# Editing an antibody Fv against ABC-three component system middle component 5

Target, from Corallococcus: MLTYHPAFDQHHAAFRLLRLIVAIAPQSVELDKLRILDFYLLFPHLLPEARLPQALKARARKLGEEANQYSLPAMPEAVFKQMAPIQAQGVRLLLSVGLSSVEQTDDTRVRRSEMPIPPEISEAISKRNSEQASLMTLLTKDVASIPLRGKNGLKDRSGLMEFKYDAI

Starting heavy and light chains, each numbered sequentially: VH: QVQLVQSGAEVKKPGSSVKVSCKASGYTISRYLLHWVRQAPGQGLEWIGYIDSSQGYKEYNQNFKDKATITADESTNTAYMELSSLRSEDTAFYFCARSGAGLAYWGQGTTVTVSS VL: DIQLTQSPSSLSASVGDRVTMSCKSSQSLQPLLDLLQLLAWYQQKPGKAPKLLIYWGSNLHSGVPSRFSGSGSGTDFTLTISSLQPEDIATYYCHQLGFITTFGGGTKLEIK

Structure prediction before any mutation:
Amino acid sequence: MLTYHPAFDQHHAAFRLLRLIVAIAPQSVELDKLRILDFYLLFPHLLPEARLPQALKARARKLGEEANQYSLPAMPEAVFKQMAPIQAQGVRLLLSVGLSSVEQTDDTRVRRSEMPIPPEISEAISKRNSEQASLMTLLTKDVASIPLRGKNGLKDRSGLMEFKYDAI
Amino acid sequence: QVQLVQSGAEVKKPGSSVKVSCKASGYTISRYLLHWVRQAPGQGLEWIGYIDSSQGYKEYNQNFKDKATITADESTNTAYMELSSLRSEDTAFYFCARSGAGLAYWGQGTTVTVSS
Amino acid sequence: DIQLTQSPSSLSASVGDRVTMSCKSSQSLQPLLDLLQLLAWYQQKPGKAPKLLIYWGSNLHSGVPSRFSGSGSGTDFTLTISSLQPEDIATYYCHQLGFITTFGGGTKLEIK
């Protein structure tokens, strides 16, 4: 990775994460789930390789076929691991500026704050989300509803994170 | 109603350490970043660092990296800042403040005086 | 390594005057697609904690009088008091939000 890629741009990450958080609102989302959704927002070509429920497979395949193949990572799990500090800083930017807050449960969860989003940012979110409406809906309505943990949870299905030690 | 209540004034000798507390009420301390800010007599505001207690992450101003240690105890909803190897230049008013759209919630401040 | 330079360092004005003060950043403060100004303004009176006046460059904090306004973008920001009141005697600080946070040196406002 000797050139620019948005996966490793913490400003781009903050905006992608805010788009996902707004689309999931008013519900909170686990931080680890948010990271996985963000990964597929950047690399929708990899959605068919996730073990998604049967009802979602046709939509995932179509979105993967429509994706720009020039963005496909050679080593998906390694890229996902390298994105972790970038995504963490993106969330901290959202906390720092008052656009999001944390909800501490068994998992750390992130949500919209009670501060209204400035109109210019709200318009940018709406424009970008509508340009990717099918992908955003699949990720934030369907994939997000998959439990994060356990057998056939999103960690297990994606293969992007260790899931067997979460129970301990 | 959000409040940040800090521990009382401290008088310390050079070379010693001090630990200032900041107890949050009206919200859970892990929900937002918590900042520490100092103000030397007659001087401006100087950012020390923050803690993201939900992830155990701390960020420091480079000028304070070897001076300050920020921690939090979620069970008491309290943040702490410890200053080590105190010198007379560390005499200042120390504030905690909660992140948000700007720093809207501040502690009342804690005076730390370093004198022999 | 962002520096915030406030000017003037002190300012004297009469009640009723329009007052402006400046905050200049060494680098642009617009990380979210250049749409969010990561600058806040505070009022501080002696012996008190700072009070938030303006967030996100131009948004007035709840309970702050409407005579206060913030403007600017990129590297140049201005705090304006449209009609100075006696209770506005204070030191005013700008503050960069975001990944790196810092305060300006302050502008001390005096009446008369």

All structures and outcomes here were computed, with a prediction model standing in for any assay.

## The target strand and neighbouring loop

When it came to heavy R31Q, predicted binding improved. Gln31 kept Arg31's backbone hydrogen bond with target Val102, a bond that needs no particular side chain, while light Gly98 lost its bond to target Ser96. These contacts did not explain the gain. The design became the current lead.

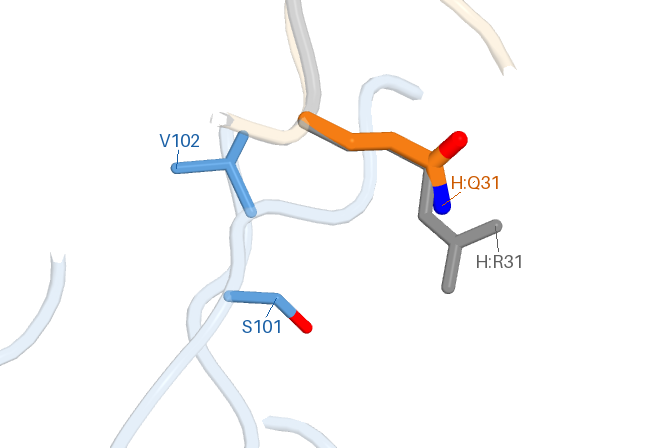
Heavy R31Q near target Ser101 and Val102, with the old side chain gray, the new one orange and target residues blue. Each close-up shows one of several predicted models, with close polar atoms joined by dashes; only those that persist from model to model count as bonds in the text.

With light W56V, the modelled complex was about as stable as before. Trp56 had hydrogen-bonded to the target Val97 backbone and lain against Val97, Leu99 and Pro118; the smaller valine reached only Val97. A new backbone bond from heavy Ala101 to Val97 may have compensated. Trp56 stayed.

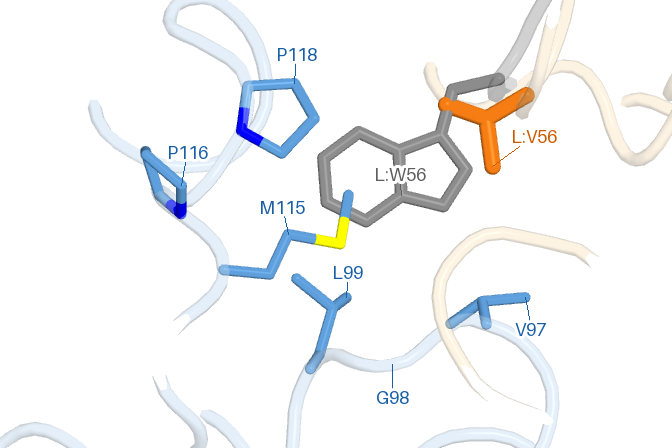
Light W56V beside target Val97, Leu99, Met115 and Pro118.

## Around target Arg92

As a variant of the current lead, the design with heavy S54A and A101G and light L35K and F99L was a stronger predicted binder. Light Leu99 gave up phenylalanine's contacts with target Gln10 and His11, kept Gln89 and Leu93, and added Arg92. Heavy Gly101 traded contact with target Met115 for a backbone bond to Val97, perhaps because glycine allowed a closer approach. Heavy Ala54 still met target Val102, and light Lys35 left target Ile121 but stayed against Glu120, whose charge it complements. No edit could be credited alone, and all were carried into the current lead.

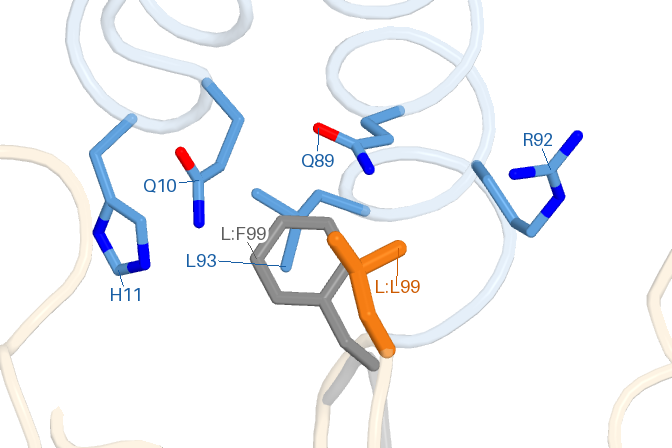
Light F99L among target Gln10, His11, Gln89, Arg92 and Leu93.

Relative to the current lead, heavy Y32R, D52E and Y57F with light P31L was predicted to bind about the same. The longer heavy Glu52 lost aspartate's salt bridge to target Arg92, but heavy Arg32 formed one with target Glu114. Heavy Phe57 kept a ring against Arg92, and light Leu31 pressed on target His11 and Leu93. Gains and losses may have cancelled, and the edits were dropped.

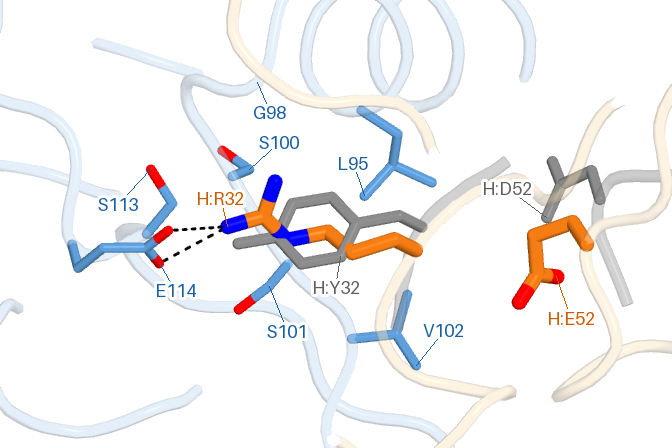
Heavy Y32R and D52E near target Leu95, Ser101, Val102 and Glu114.

For heavy Q55V, Y57Q and G100H with light L99Q, predicted binding fell sharply. Light Gln99 held no lasting contact where leucine had covered target Gln89, Arg92 and Leu93. Heavy Val55 moved from target Ala88 and Val91 to Thr108, and heavy His100 leaned on target Met115. Heavy Gln57 hydrogen-bonded to Arg92 in place of the ring contact, and heavy Asp52 lost its salt bridge. Uncovering this stretch of helix was a plausible cause.

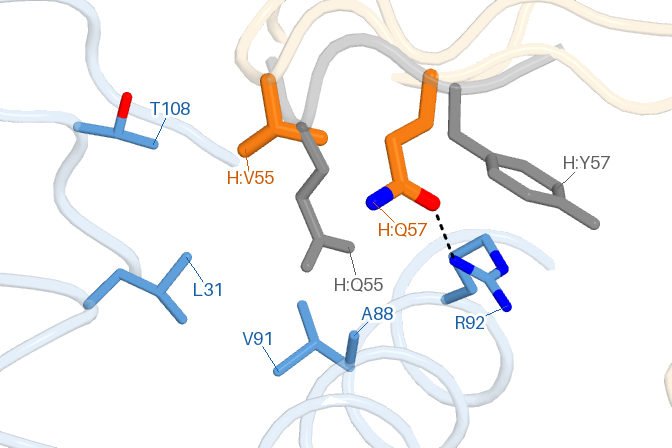
Heavy Q55V and Y57Q near target Ala88, Val91, Arg92 and Thr108.

## The rim near target Gln104 and His11

Given heavy S30T, the complex was predicted to be as stable as before, and the edit was not kept. Threonine, like serine, only grazed target Val102 and Gln104. Heavy Gln55 lost its hold on target Ala88 and Val91, which suggested those contacts were dispensable.

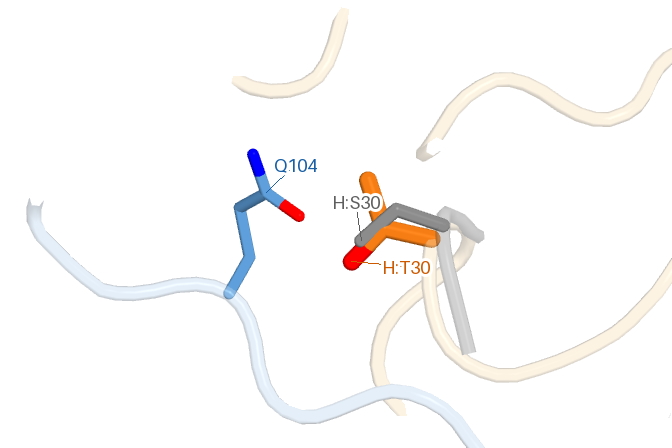
Heavy S30T beside target Gln104.

The light G98Q design was modelled as an equally effective binder and did not replace the current lead. Glycine's backbone bond to target Ser96 disappeared, and glutamine merely brushed target His11. Heavy Gly100 and Gly101 formed backbone bonds with Ser96 instead, so the heavy chain may have covered the loss.

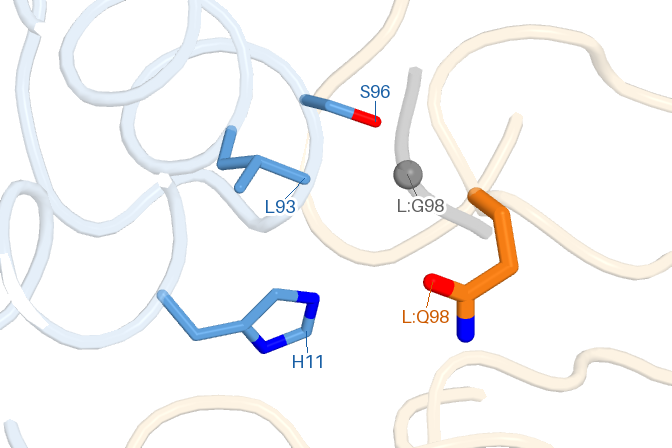
Light G98Q near target His11, Leu93 and Ser96.

## The hydrophobic patch and target Val97

Compared with the current lead, heavy S30G and G101N with light L32F and L99F was predicted to bind worse. Light Phe32 left leucine's contacts with target His11 and Val97 for Ala14, Leu18, Leu93 and Leu99, while light Phe99 reached target Gln10 but no longer Arg92. Heavy Asn101 exchanged the backbone bond with target Val97 for contact with Met115, and heavy Gly30 remained peripheral. The wider hydrophobic reach came with less hold on Val97, though the cause was not isolated.

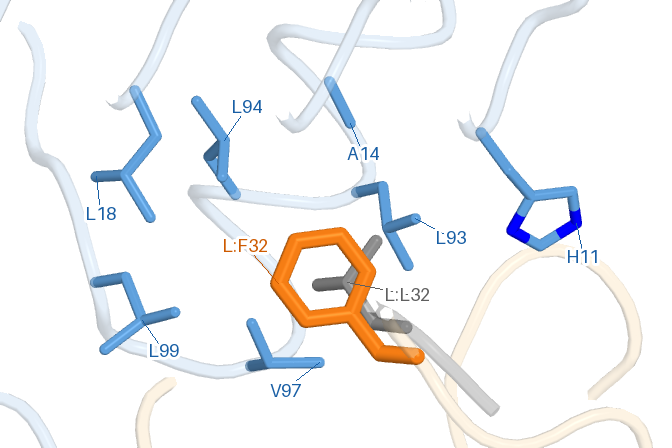
Light L32F among target His11, Ala14, Leu18, Leu93, Val97 and Leu99.

When it came to heavy L33Y with light P31I, L32M and L38E, predicted binding became much worse. Light Met32 spread from target His11 and Val97 onto Ala14, Phe15, Leu18, Leu94 and Ile121, and light Ile31 settled against His11 and Leu93. However, light Glu38 put a charge near nonpolar target Leu93 and Val97, where shedding water could be costly. Heavy Tyr33 kept target Leu95 and Ser96 but lost Arg92, as did heavy Tyr50 and Asp52.

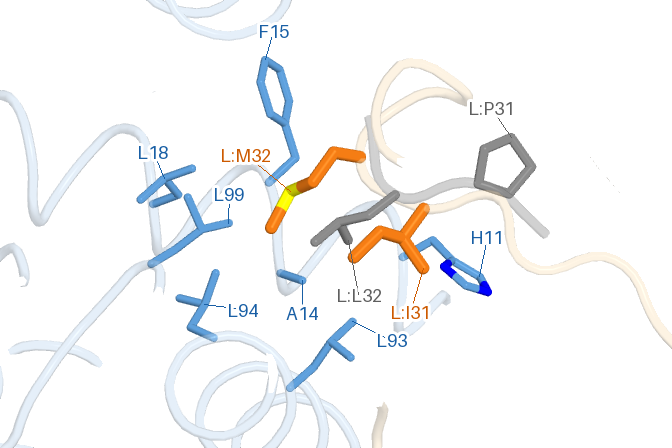
Light L32M and P31I near target His11, Ala14, Phe15, Leu18 and Leu93.

With heavy G101Q and light L32E, Y55L and L97K, the modelled complex was far less stable. Light Glu32 lost leucine's contacts with target His11 and Val97, consistent with a charge suiting that patch poorly, and light Leu55 lost tyrosine's contact with target Met115. Heavy Gln101 bonded to the target backbone at Pro116 instead of Val97, while light Lys97 gained a bond to target Ser96. The new polar contacts apparently could not replace the lost packing.

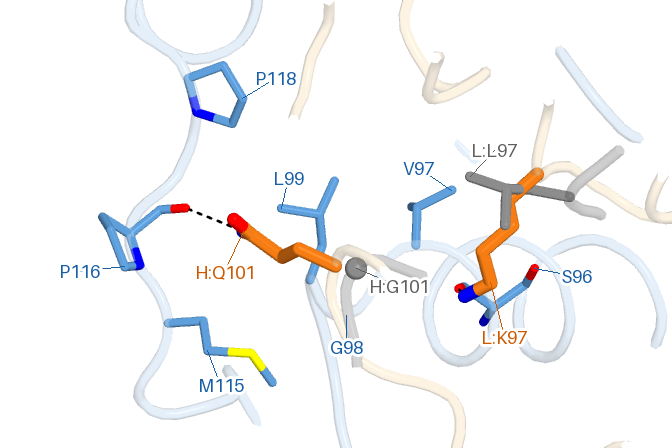
Heavy G101Q and light L97K near target Ser96, Val97, Met115 and Pro116.

## The heavy-chain loops from target Ala88 to Met115

As a variant of the current lead, heavy S30F, Y32F and G101P with light G98Y was an equally good predicted binder. Heavy Phe30 reached target Gln104, and heavy Phe32 kept target Ser101 but not Ser113. Heavy Pro101, lacking an amide hydrogen, lost the bond with target Val97 and rested on Met115. Light Tyr98 traded its bond to target Ser96 for contact with His11, while heavy Gly100 bonded to Ser96. Glycine at heavy 101 thus seemed replaceable in this setting, but no edit was kept.

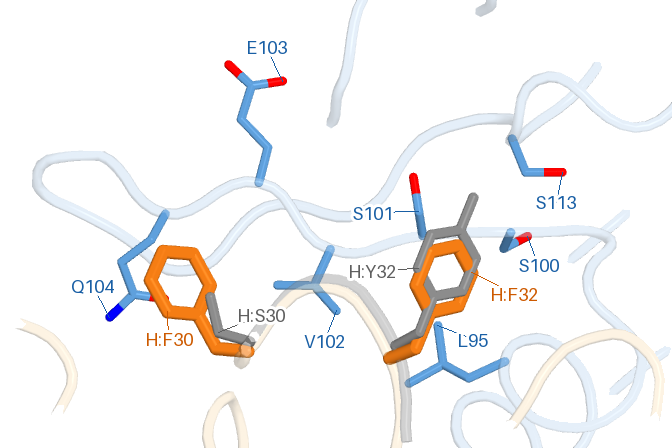
Heavy Y32F and S30F near target Ser101, Val102, Gln104 and Ser113.

Relative to the current lead, heavy S30T, Q55E and G100D with light P31L was expected to bind about the same. Heavy Glu55 shifted from target Ala88 and Val91 to Leu31 and Thr108, hydrogen-bonding to the latter. Heavy Thr30 and Asp100 made only glancing contacts, like their predecessors, and light Leu31 again met target His11 and Leu93. These positions appeared to allow some variation, and the current lead stood.

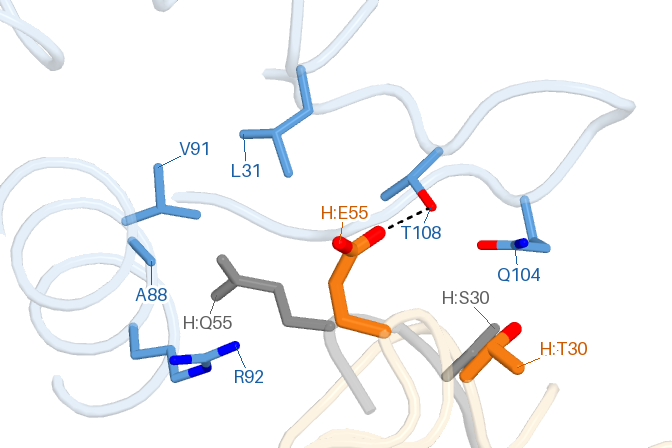
Heavy Q55E and S30T near target Leu31, Ala88, Val91, Gln104 and Thr108.

For heavy A54P and G100Y with light L36F and L99M, predicted binding dropped steeply. Heavy Tyr100 lay against target Met115 and bonded to its backbone, but heavy Ser99 and light Trp56 lost their bonds to target Leu95 and Val97, so the ring may have displaced its neighbours. Light Met99 kept target Gln89 while losing Arg92 and Leu93. Heavy Pro54 still met target Val102, and light Phe36 added target Pro118 to Ile121.

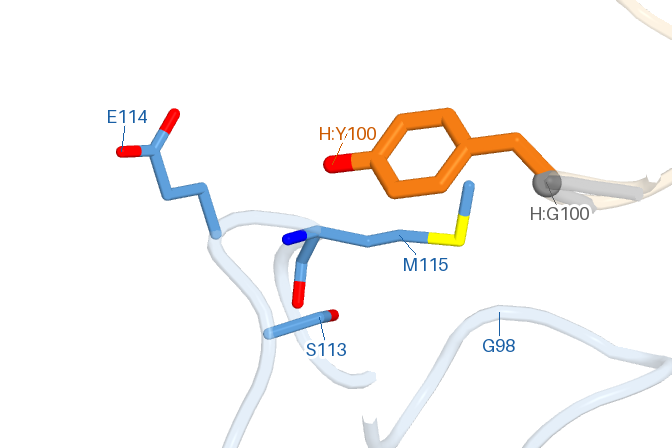
Heavy G100Y beside target Gly98, Ser113, Glu114 and Met115.

Once the binder acquired heavy L33T, Y50H and Y57W and light Y55R, the predicted complex was much less stable. Heavy Trp57 extended from target Arg92 to Leu31, Ala88 and Val91, and heavy Glu59 gained a salt bridge with Arg92. Yet heavy Thr33 only skimmed target Leu95 and Ser96, heavy His50 drew back from Arg92, and light Arg55 hardly met target Met115. Smaller or more polar side chains probably loosened more packing than the tryptophan added.

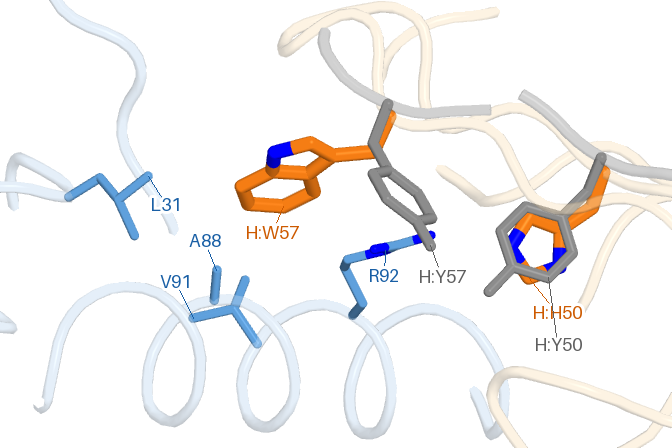
Heavy Y57W and Y50H near target Leu31, Ala88, Val91 and Arg92.

The design with heavy L33Y, Y57F and G100A and light L99G was a far weaker predicted binder than the current lead. Light Gly99 had no side chain to cover target Gln89, Arg92 and Leu93, a plausible source of the loss. Heavy Tyr33 hydrogen-bonded to Arg92 instead of packing against it, and heavy Tyr50 lost that contact, though heavy Phe57 kept it. Heavy Ala100 made little contact. A new salt bridge from heavy Arg98 to target Glu114 did not rescue the design.

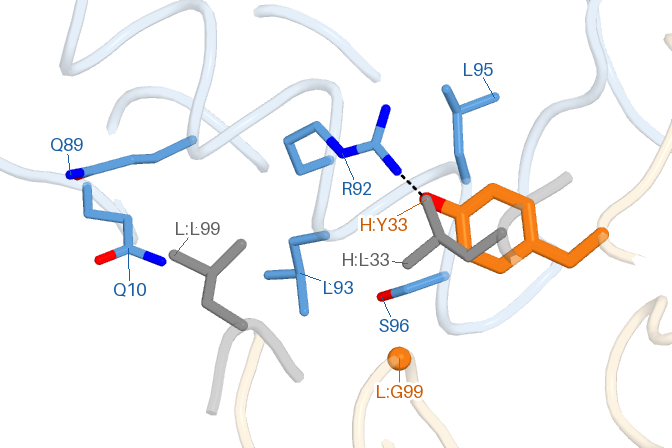
Heavy L33Y and light L99G near target Gln89, Arg92, Leu93, Leu95 and Ser96.

## What the target wants from a binder

The best design carried heavy R31Q, S54A and A101G and light L35K and F99L. It had a confidently modelled interface and was predicted to bind far better than the starting design.

Its sequence: VH: QVQLVQSGAEVKKPGSSVKVSCKASGYTISQYLLHWVRQAPGQGLEWIGYIDSAQGYKEYNQNFKDKATITADESTNTAYMELSSLRSEDTAFYFCARSGGGLAYWGQGTTVTVSS VL: DIQLTQSPSSLSASVGDRVTMSCKSSQSLQPLLDKLQLLAWYQQKPGKAPKLLIYWGSNLHSGVPSRFSGSGSGTDFTLTISSLQPEDIATYYCHQLGLITTFGGGTKLEIK

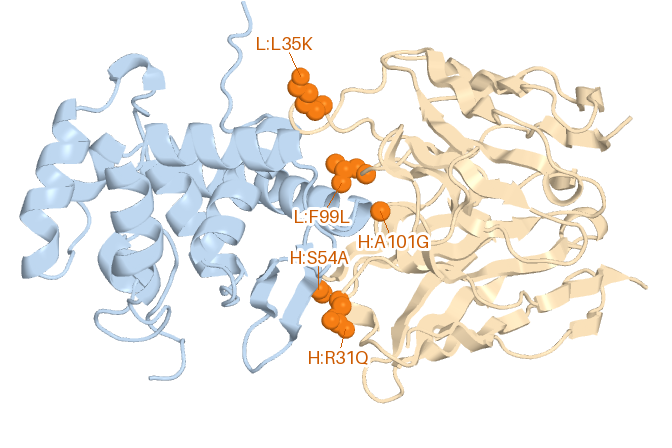
The whole final complex, with the target pale blue, the binder pale orange and side chains that differ from the start as orange spheres.

The predictions favored close, largely nonpolar cover of the target helix from Gln89 to Val97. Leucine suited heavy 33 against target Arg92, Leu95 and Ser96, light 99 against Gln89, Arg92 and Leu93, and light 32 against His11 and Val97. Tyrosine suited light 55 against target Met115. Every design that replaced one of these residues in the best design fared worse, though always alongside other edits.

Around target Arg92, the favored arrangement had aromatic rings at heavy 50 and 57 and aspartate at heavy 52, although that salt bridge could be traded away. Glutamine was preferred to arginine at heavy 31, the only gain traced to a single edit. Backbone bonds along target Leu95 to Val97 recurred with shifting partners, and heavy 30 and light 56 and 98 tolerated the single edits tried.

The predictions argued, less conclusively, against charges at light 32 and 38, rings at heavy 100, and giving up central packing for extra contacts elsewhere.